Mutations in a nanobody directed at a bacterial plasmid stabilization protein

The target was a bacterial plasmid stabilization system protein with the sequence: MLPVIYTPIAEKYFKKLKDKALKKVFKEAVLNIRKNPAIGQVKTGDLSGLYSLDIYHNHTNYELAYRISKLENGDMVVIIMAGTRENFYKELKRYLFR

The starting binder was a nanobody (VHH) with the sequence: EVQLVESGGGLVKPGGSLRLSCAASGFTFSDYYMAWFRQAPGKEREFVSAIAPYGRTDYARSVKGRFTISRDNAKNSLYLQMNSLRAEDTAVYYCAAATYRVRRGNSEAYKYWGQGTLVTVSS

Predicted structure:
């Protein structure tokens, strides 16, 4: 199981998340990414090198964006951002390219 | 307790049809990505079809055009309509559930599994 780190914006999102069931869904998704990082959708274009998972919860679409950091002694998962799908990729690009 | 219970399997002649059902309980079915897998004796479990909570579908090339996946969120049920059945469709069919969209063929990402229903296509 790969090690994981969270960006500050991802960490803040999860700490503020009040929906306990959704928080559990995200925790399980991160665990599965750590077991096999290839489970996410490969992003292209400006987001090349990133992955995302689509999550549906209580009639709302959510996205979880991550990348794999390659280290000398192994790979590491970097959880970049999570949130509702609306404007998610616009906010992700703003975070990454500012 | 989460349960997925498949039914509708049986013996059918080539060219025939069957409809499989999967009854779900113990979780919010309408939030889950659902799939059918199958496993023939001595072979690895293989992807058949998937359906998102909002209805988008995906099919293995070998079944596309012959099989139709559907769901009824009000009845917590997943279905597989299998037409034009062939001998190579003989397998135990499993329904599976995940809380995120799974890339096809990655069976390890599915959280819940049924016990399976046997489909035999034979003269």
């Amino acid at each position: 199981m790969l090690p994981v780190i969270y960006t500050p914006i991802a960490e803040k999102y999860f700490k503020k998340l009040k929906d306990k069931a959704l928080k559990k869904v995200f925790k399980e998704a991160v665990l599965n990414i750590r077991k096999n990082p290839a489970i996410g959708q490969v992003k292209t274009g400006d987001l090349s090198g990133l992955y995302s998972l689509d999550i549906y919860h209580n009639h709302t679409n959510y996205e979880l964006a991550y990348r794999i950091s390659k280290l000398e002694n192994g790979d590491m998962v970097v959880i970049i951002m999570a949130g509702t799908r609306e404007n998610f990729y616009k906010e992700l690009k703003r975070y990454l390219f500012r | 307790e989460v349960q997925l219970v498949e039914s509708g399997g049986g013996l059918v002649k080539p060219g025939g049809s069957l409809r499989l059902s999967c009854a779900a309980s113990g979780f919010t079915f309408s939030d889950y990505y659902m799939a059918w897998f199958r496993q023939a004796p001595g072979k690895e479990r293989e992807f058949v079809s998937a359906i998102a909570p909002y209805g988008r579908t995906d099919y293995a090339r070998s079944v596309k055009g012959r099989f139709t996946i559907s769901r009824d969120n009000a009845k917590n049920s997943l279905y597989l309509q299998m037409n034009s059945l062939r001998a190579e469709d003989t397998a135990v069919y499993y329904c599976a559930a995940a809380t995120y969209r799974v890339r096809r063929g990655n069976s390890e990402a599915y959280k819940y599994w049924g016990q399976g229903t046997l489909v035999t296509v034979s003269s």

The site combined helical residues of the target, including Glu28, Ala29, Asn32, Ala38 and Ile39, with the loop from Gly40 to Val42 and a strand carrying Leu53 to His57. Numbering here is sequential along each chain and follows no antibody scheme. All structures and binding outcomes were predicted, and none was measured.

In the starting design, CDR1 and CDR2 gathered at the end of the strand, where binder residues Tyr33, Pro53 and Tyr54 lay against target Tyr56 and binder Asp31 met target His57 and Asn58. In CDR3, Tyr100 sat among target Ala29, Asn32, Ile39 and Leu53, Arg101 paired with target Asp54, Arg103 lay along target Ala38 to Gly40, and Lys111 formed a salt bridge with target Glu28.

The first variant carried R103N in CDR3. Binder Arg103 had hydrogen-bonded to the backbone of target Ala38 and rested on Ile39 and Gly40. With this mutation, the complex was predicted to be about as stable as before, and the starting design remained the running best. Asn103 hydrogen-bonded to the target backbone from Ala38 to Gly40 and to Gln41. Elsewhere, binder Tyr100 reached target Ile55 and binder Asn106 bonded to target Asn36, while binder Arg101 lost its packing against target Asp54. The new polar contacts probably just offset the lost packing.

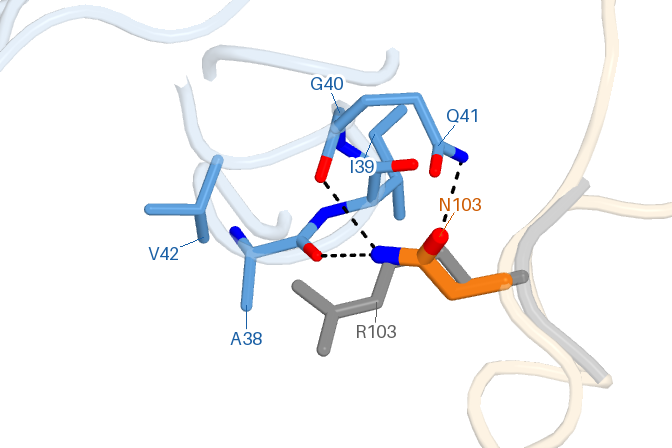
R103N is shown beside target Ala38 to Val42, with the old side chain in gray, the new one in orange and the target's residues in blue. In every panel, a dashed line is a polar contact in that particular model; the text follows the consensus of the predictions, so the two can differ.

Y54D replaced a CDR2 tyrosine that had leaned on target Tyr56. Its predicted effect on binding was negative. The variant could not be placed reliably on the target, so its contacts were unknown, but a short, charged side chain was plausibly a poor neighbor for an aromatic ring.

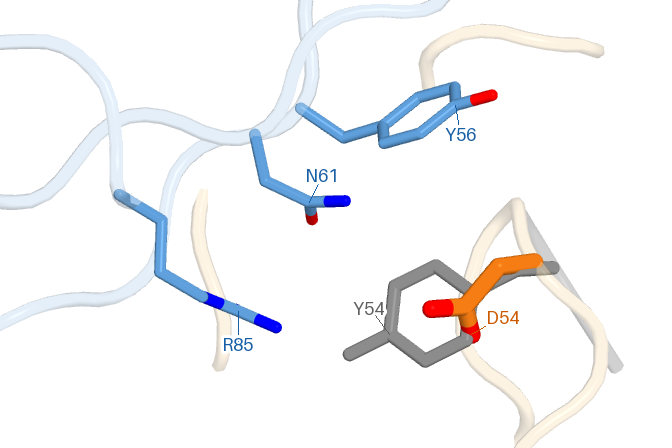
Y54D is shown with target Tyr56, Asn61 and Arg85.

R103V put a small, branched hydrocarbon in place of the arginine lying along target Ala38 to Gly40. This binder was predicted to be comparable to the running best and was not kept. Val103 gave up the hydrogen bond to target Ala38 but still covered Ile39 and Gly40, and binder Tyr100 gained contact with target Ile55. In this background, nonpolar contact seemed an adequate substitute.

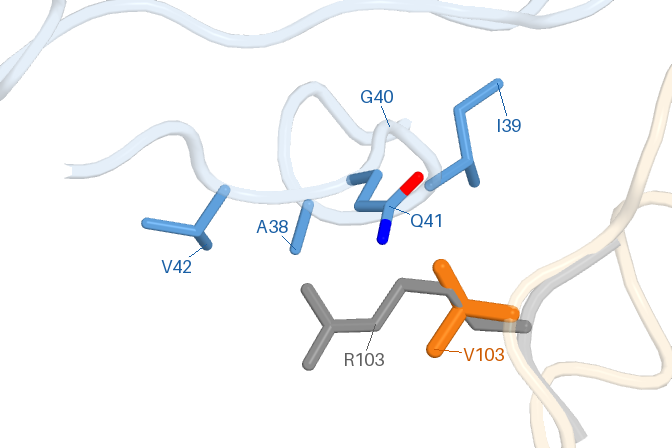
R103V is shown with target Ala38 to Val42.

P53A removed the CDR2 proline ring that had rested against target Tyr56. Once the binder acquired it, the complex was expected to be less stable. No dependable model of the bound state emerged. Alanine offers less surface and more backbone freedom than proline, and either difference could have mattered.

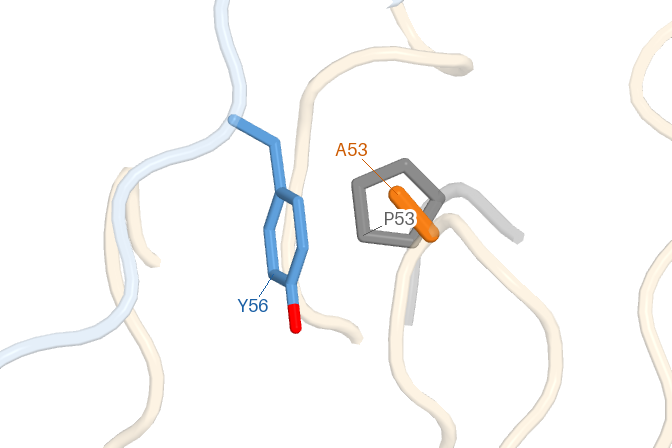
P53A is shown with target Tyr56.

S30V changed a CDR1 serine that had only grazed target Tyr56. The computed effect on binding was negative. The binder's position on the target became uncertain, and the serine's marginal contact did not explain the loss.

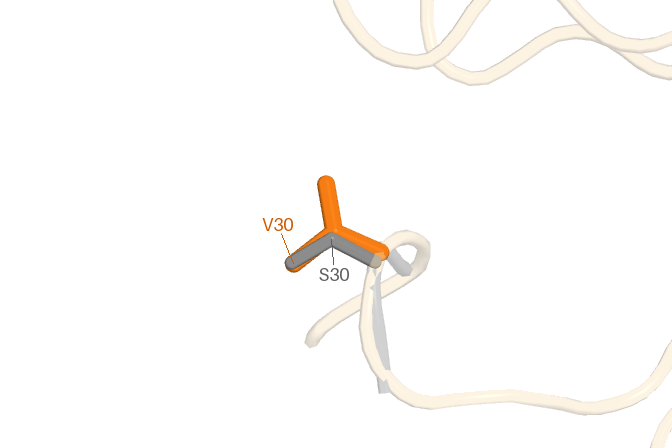
S30V is shown with no target residue near enough to be drawn.

D31I altered the neighboring CDR1 residue, an aspartate that had lain against target His57 and hydrogen-bonded to the backbone of Asn58. The result was a weaker predicted binder than the running best. No trustworthy arrangement of the complex was obtained, but the isoleucine side chain cannot accept a hydrogen bond, which offered a likely reason.

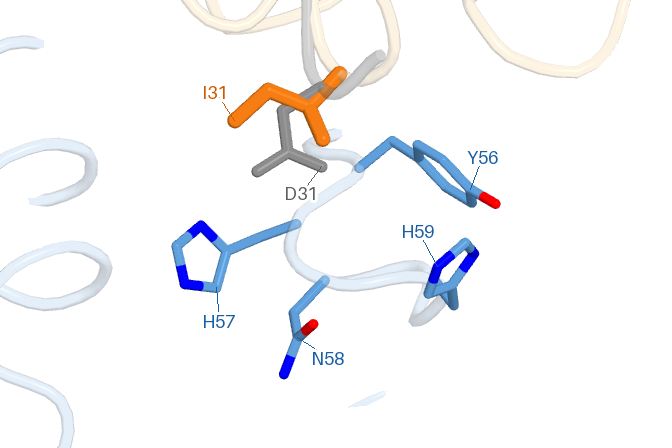
D31I is shown with target Tyr56 to His59.

D31L exchanged the same aspartate, with its contacts to target His57 and Asn58, for leucine. With this mutation, the complex was predicted to be less stable. Its geometry was again unresolved. That two differently branched hydrocarbons both lost ground suggested that the missing polar group mattered more than shape.

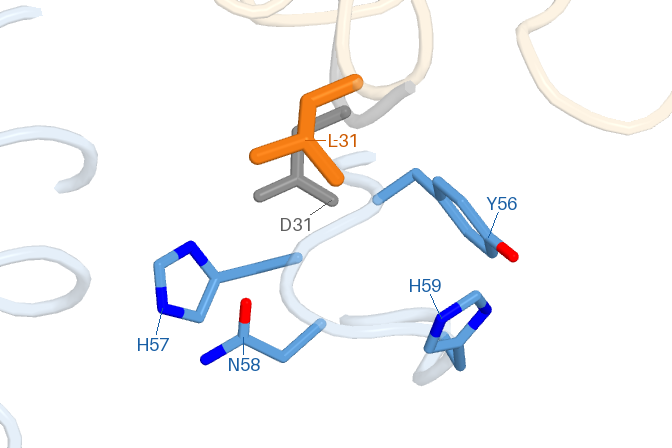
D31L is shown with target Tyr56 to His59.

R101Q removed a charge from CDR3. Binder Arg101 had engaged target Asp54 through packing, a salt bridge and a hydrogen bond between their backbones. The predicted effect on binding was neutral, leaving the starting design as the running best. Gln101 kept only the backbone bond, which implied that the salt bridge contributed little, as is common where water competes for the charges.

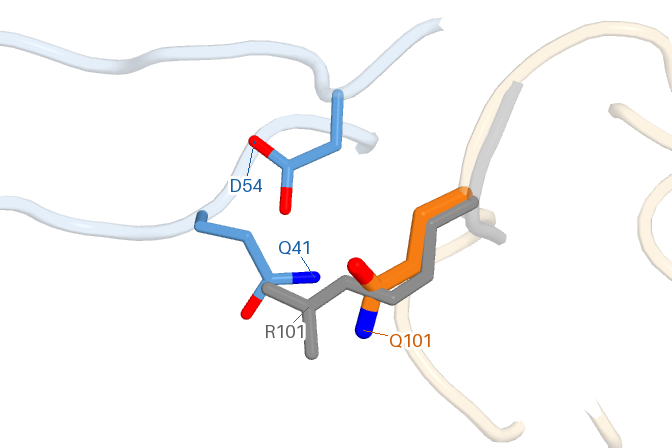
R101Q is shown with target Gln41 and Asp54.

N106Y enlarged a CDR3 residue that had merely brushed target Asn36 and Ile39. This binder was predicted to be stronger than the running best and took its place. Tyr106 lay against target Ala38 and Ile39, binder Tyr100 reached target Ile55, and the backbone of binder Arg103 bonded to that of target Ile39. The ring probably covered nonpolar surface that asparagine had left open, helping the surrounding loop to settle.

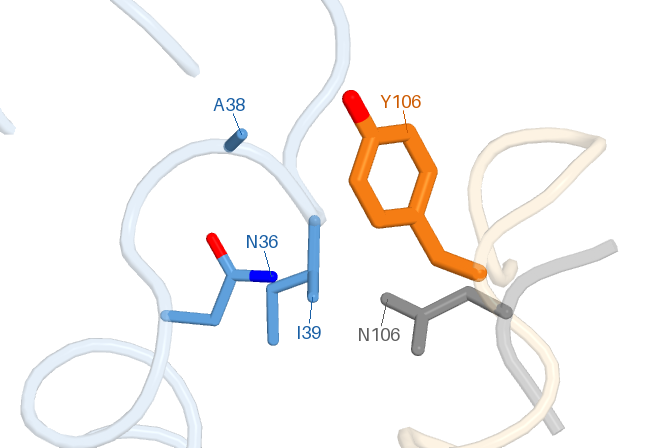
N106Y is shown with target Asn36, Ala38 and Ile39.

On the N106Y background, T99W replaced a CDR3 threonine that had touched Val25 in a target helix. With tryptophan there, the complex was expected to be far less stable. Trp99 contacted target Lys24 and Glu28 as well as Val25, so the contacts alone did not explain the result. The indole may have been too bulky to sit against the helix without straining the rest of the interface.

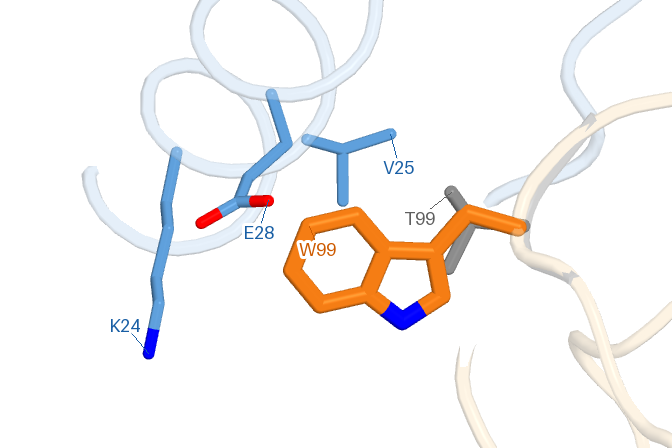
T99W is shown with target Lys24, Val25 and Glu28.

D31E added a methylene group to the CDR1 aspartate that met target His57 and the backbone of Asn58. Its predicted effect on binding was strongly positive, and D31E+N106Y became the running best. Glu31 preserved the old contacts and added a hydrogen bond to target His57. The backbone of binder Arg101 also bonded to target Gln41, although binder Tyr100 drew away from target Ile55. The longer reach probably placed the carboxylate better, an interpretation consistent with the losses for isoleucine and leucine, which lack that group.

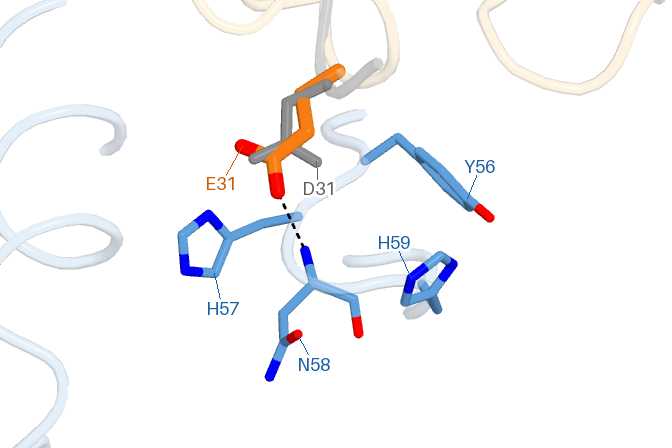
D31E is shown with target Tyr56 to His59.

R103W was made at a stage when binder Arg103 bonded to the backbones of target Ala38 and Ile39 and lay across Ile39, Gly40 and Val42. The variant was a far weaker predicted binder than the running best. Trp103 stayed on target Ile39 and Gly40 and touched Gln41, but lost Ala38 and Val42. Binder Arg101 also parted from target Gln41, and binder Tyr33 from target Asp54. The broad ring appeared to disturb contacts beyond its own position.

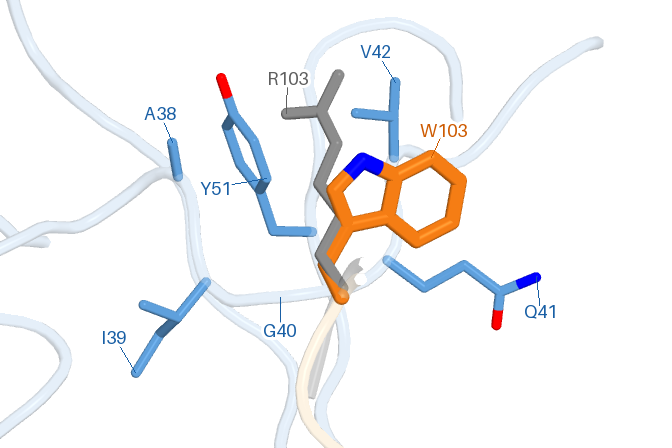
R103W is shown with target Ala38 to Val42 and Tyr51.

R103Y substituted a phenol ring for the same arginine in its seat between target Ala38 and Val42. With this mutation, the complex was predicted to be far less stable. Tyr103 contacted target Ile39, Gly40, Gln41 and Leu53 and hydrogen-bonded to Asp54, but the bonds to the Ala38 and Ile39 backbones disappeared. Binder Tyr33 lost target Asp54 and Ile55, and binder Arg101 lost its bond to target Gln41. The new contacts apparently did not repay those displaced.

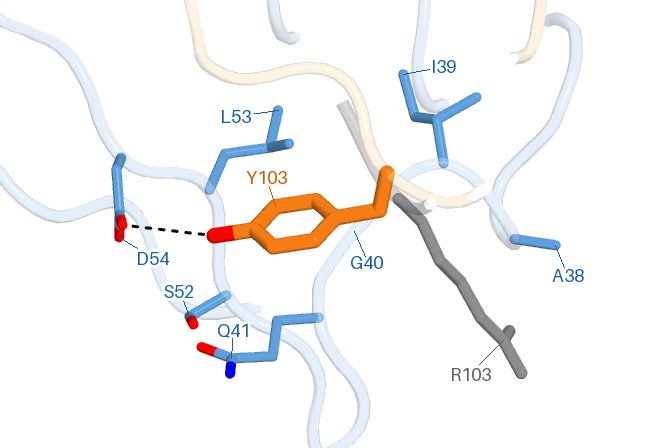
R103Y is shown with target Ala38 to Gln41 and Ser52 to Asp54.

R101N shortened the CDR3 arginine that lay against target Gln41 and Asp54, bonded to both through its backbone and formed a salt bridge with Asp54. The computed effect on binding was positive, making D31E+R101N+N106Y the running best. Asn101 kept the packing and backbone bonds and traded the salt bridge for hydrogen bonds to the side chain and backbone of target Asp54. Binder Tyr100 lost its packing against target Asn32. The short amide probably suited the distance to the strand better than glutamine had, although the two were tested in different backgrounds.

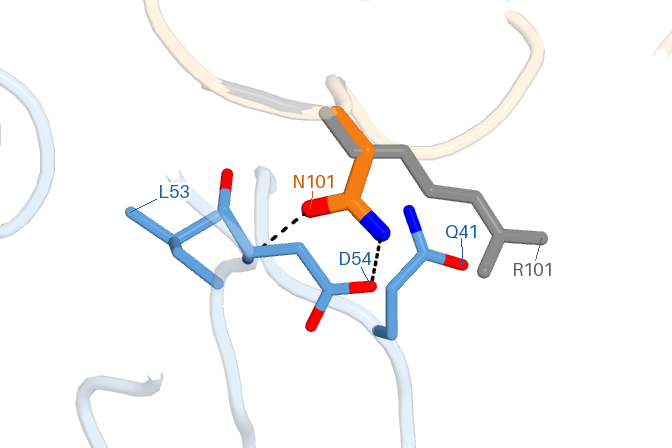
R101N is shown with target Gln41, Leu53 and Asp54.

P53S put a small polar residue in place of the CDR2 proline beside target Tyr56. This binder was predicted to be weaker than the running best. Ser53 still touched target Tyr56, so no lost contact accounted for the decline. Together with the alanine variant, it suggested that proline's ring or its restraint on the loop was what counted.

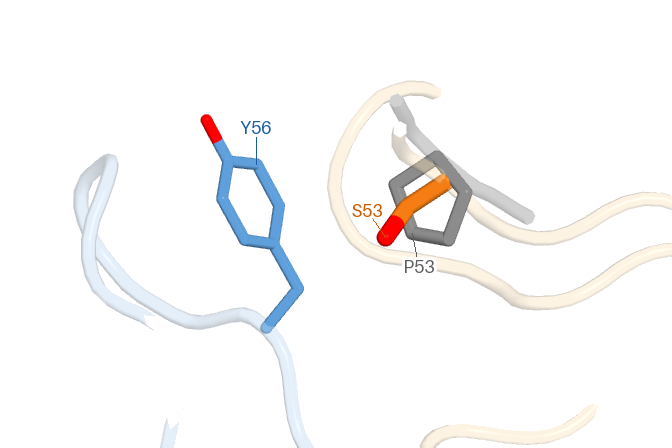
P53S is shown with target Tyr56.

R103M introduced a flexible, uncharged chain where arginine had bonded to target Ala38 and Ile39 and covered Gly40 and Val42. Once the binder acquired it, the complex was expected to be far less stable. No reliable bound structure was available to explain this. Methionine cannot reproduce arginine's polar contacts, but neither could valine, which had been tolerated earlier. The position may have become more demanding as the interface around it changed.

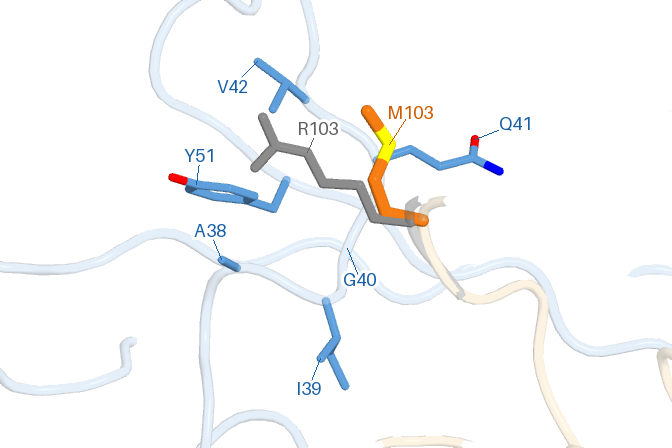
R103M is shown with target Ala38 to Val42 and Tyr51.

Y54Q exchanged the CDR2 tyrosine resting on target Tyr56 for a neutral amide. Its predicted effect on binding was neutral, and it was not carried forward. Gln54 remained against target Tyr56 and hydrogen-bonded to Asn61, while binder Tyr33 lost its contact with target Tyr56. An aromatic ring therefore seemed dispensable here, and the earlier loss with aspartate more likely reflected its charge or short reach.

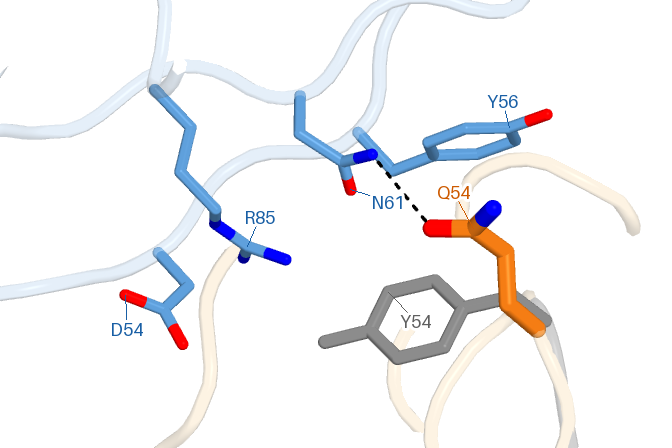
Y54Q is shown with target Asp54, Tyr56, Asn61 and Arg85.

The best design overall was D31E+R101N+N106Y, which had a confidently modelled interface and was predicted to bind far better than the start. Its sequence was: EVQLVESGGGLVKPGGSLRLSCAASGFTFSEYYMAWFRQAPGKEREFVSAIAPYGRTDYARSVKGRFTISRDNAKNSLYLQMNSLRAEDTAVYYCAAATYNVRRGYSEAYKYWGQGTLVTVSS

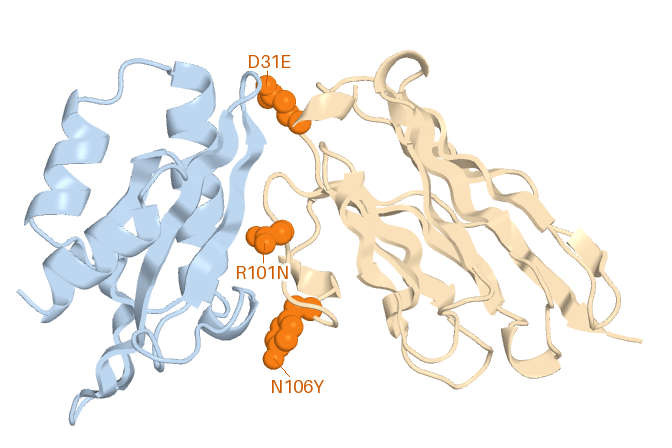
The whole final complex is shown with the target in pale blue, the binder in pale orange and the side chains changed by D31E+R101N+N106Y as orange spheres.

The predictions favored a binder that met the target's strand with polar groups of suitable length: glutamate at binder position 31 for target His57 and Asn58, and asparagine at 101 for the side chain and backbone of target Asp54. They also favored aromatic cover around target Ile39, supplied by binder Tyr106 alongside Tyr100, with Arg103 holding the target backbone at Ala38 and Ile39. Beside target Tyr56, they preferred proline at binder position 53 and accepted tyrosine or glutamine at 54. Binder Tyr33 and Tyr100, and the salt bridge from binder Lys111 to target Glu28, also formed part of the modelled interface but were never tested by mutation.

The binder changes that the predictions disfavored were valine at 30, aliphatic side chains at 31, loss of the proline at 53, aspartate at 54, tryptophan at 99, and aromatic residues or methionine at 103. Added bulk was predicted to help at the lightly engaged position 106, and to hurt at 99 and 103, where the binder already lay against the target.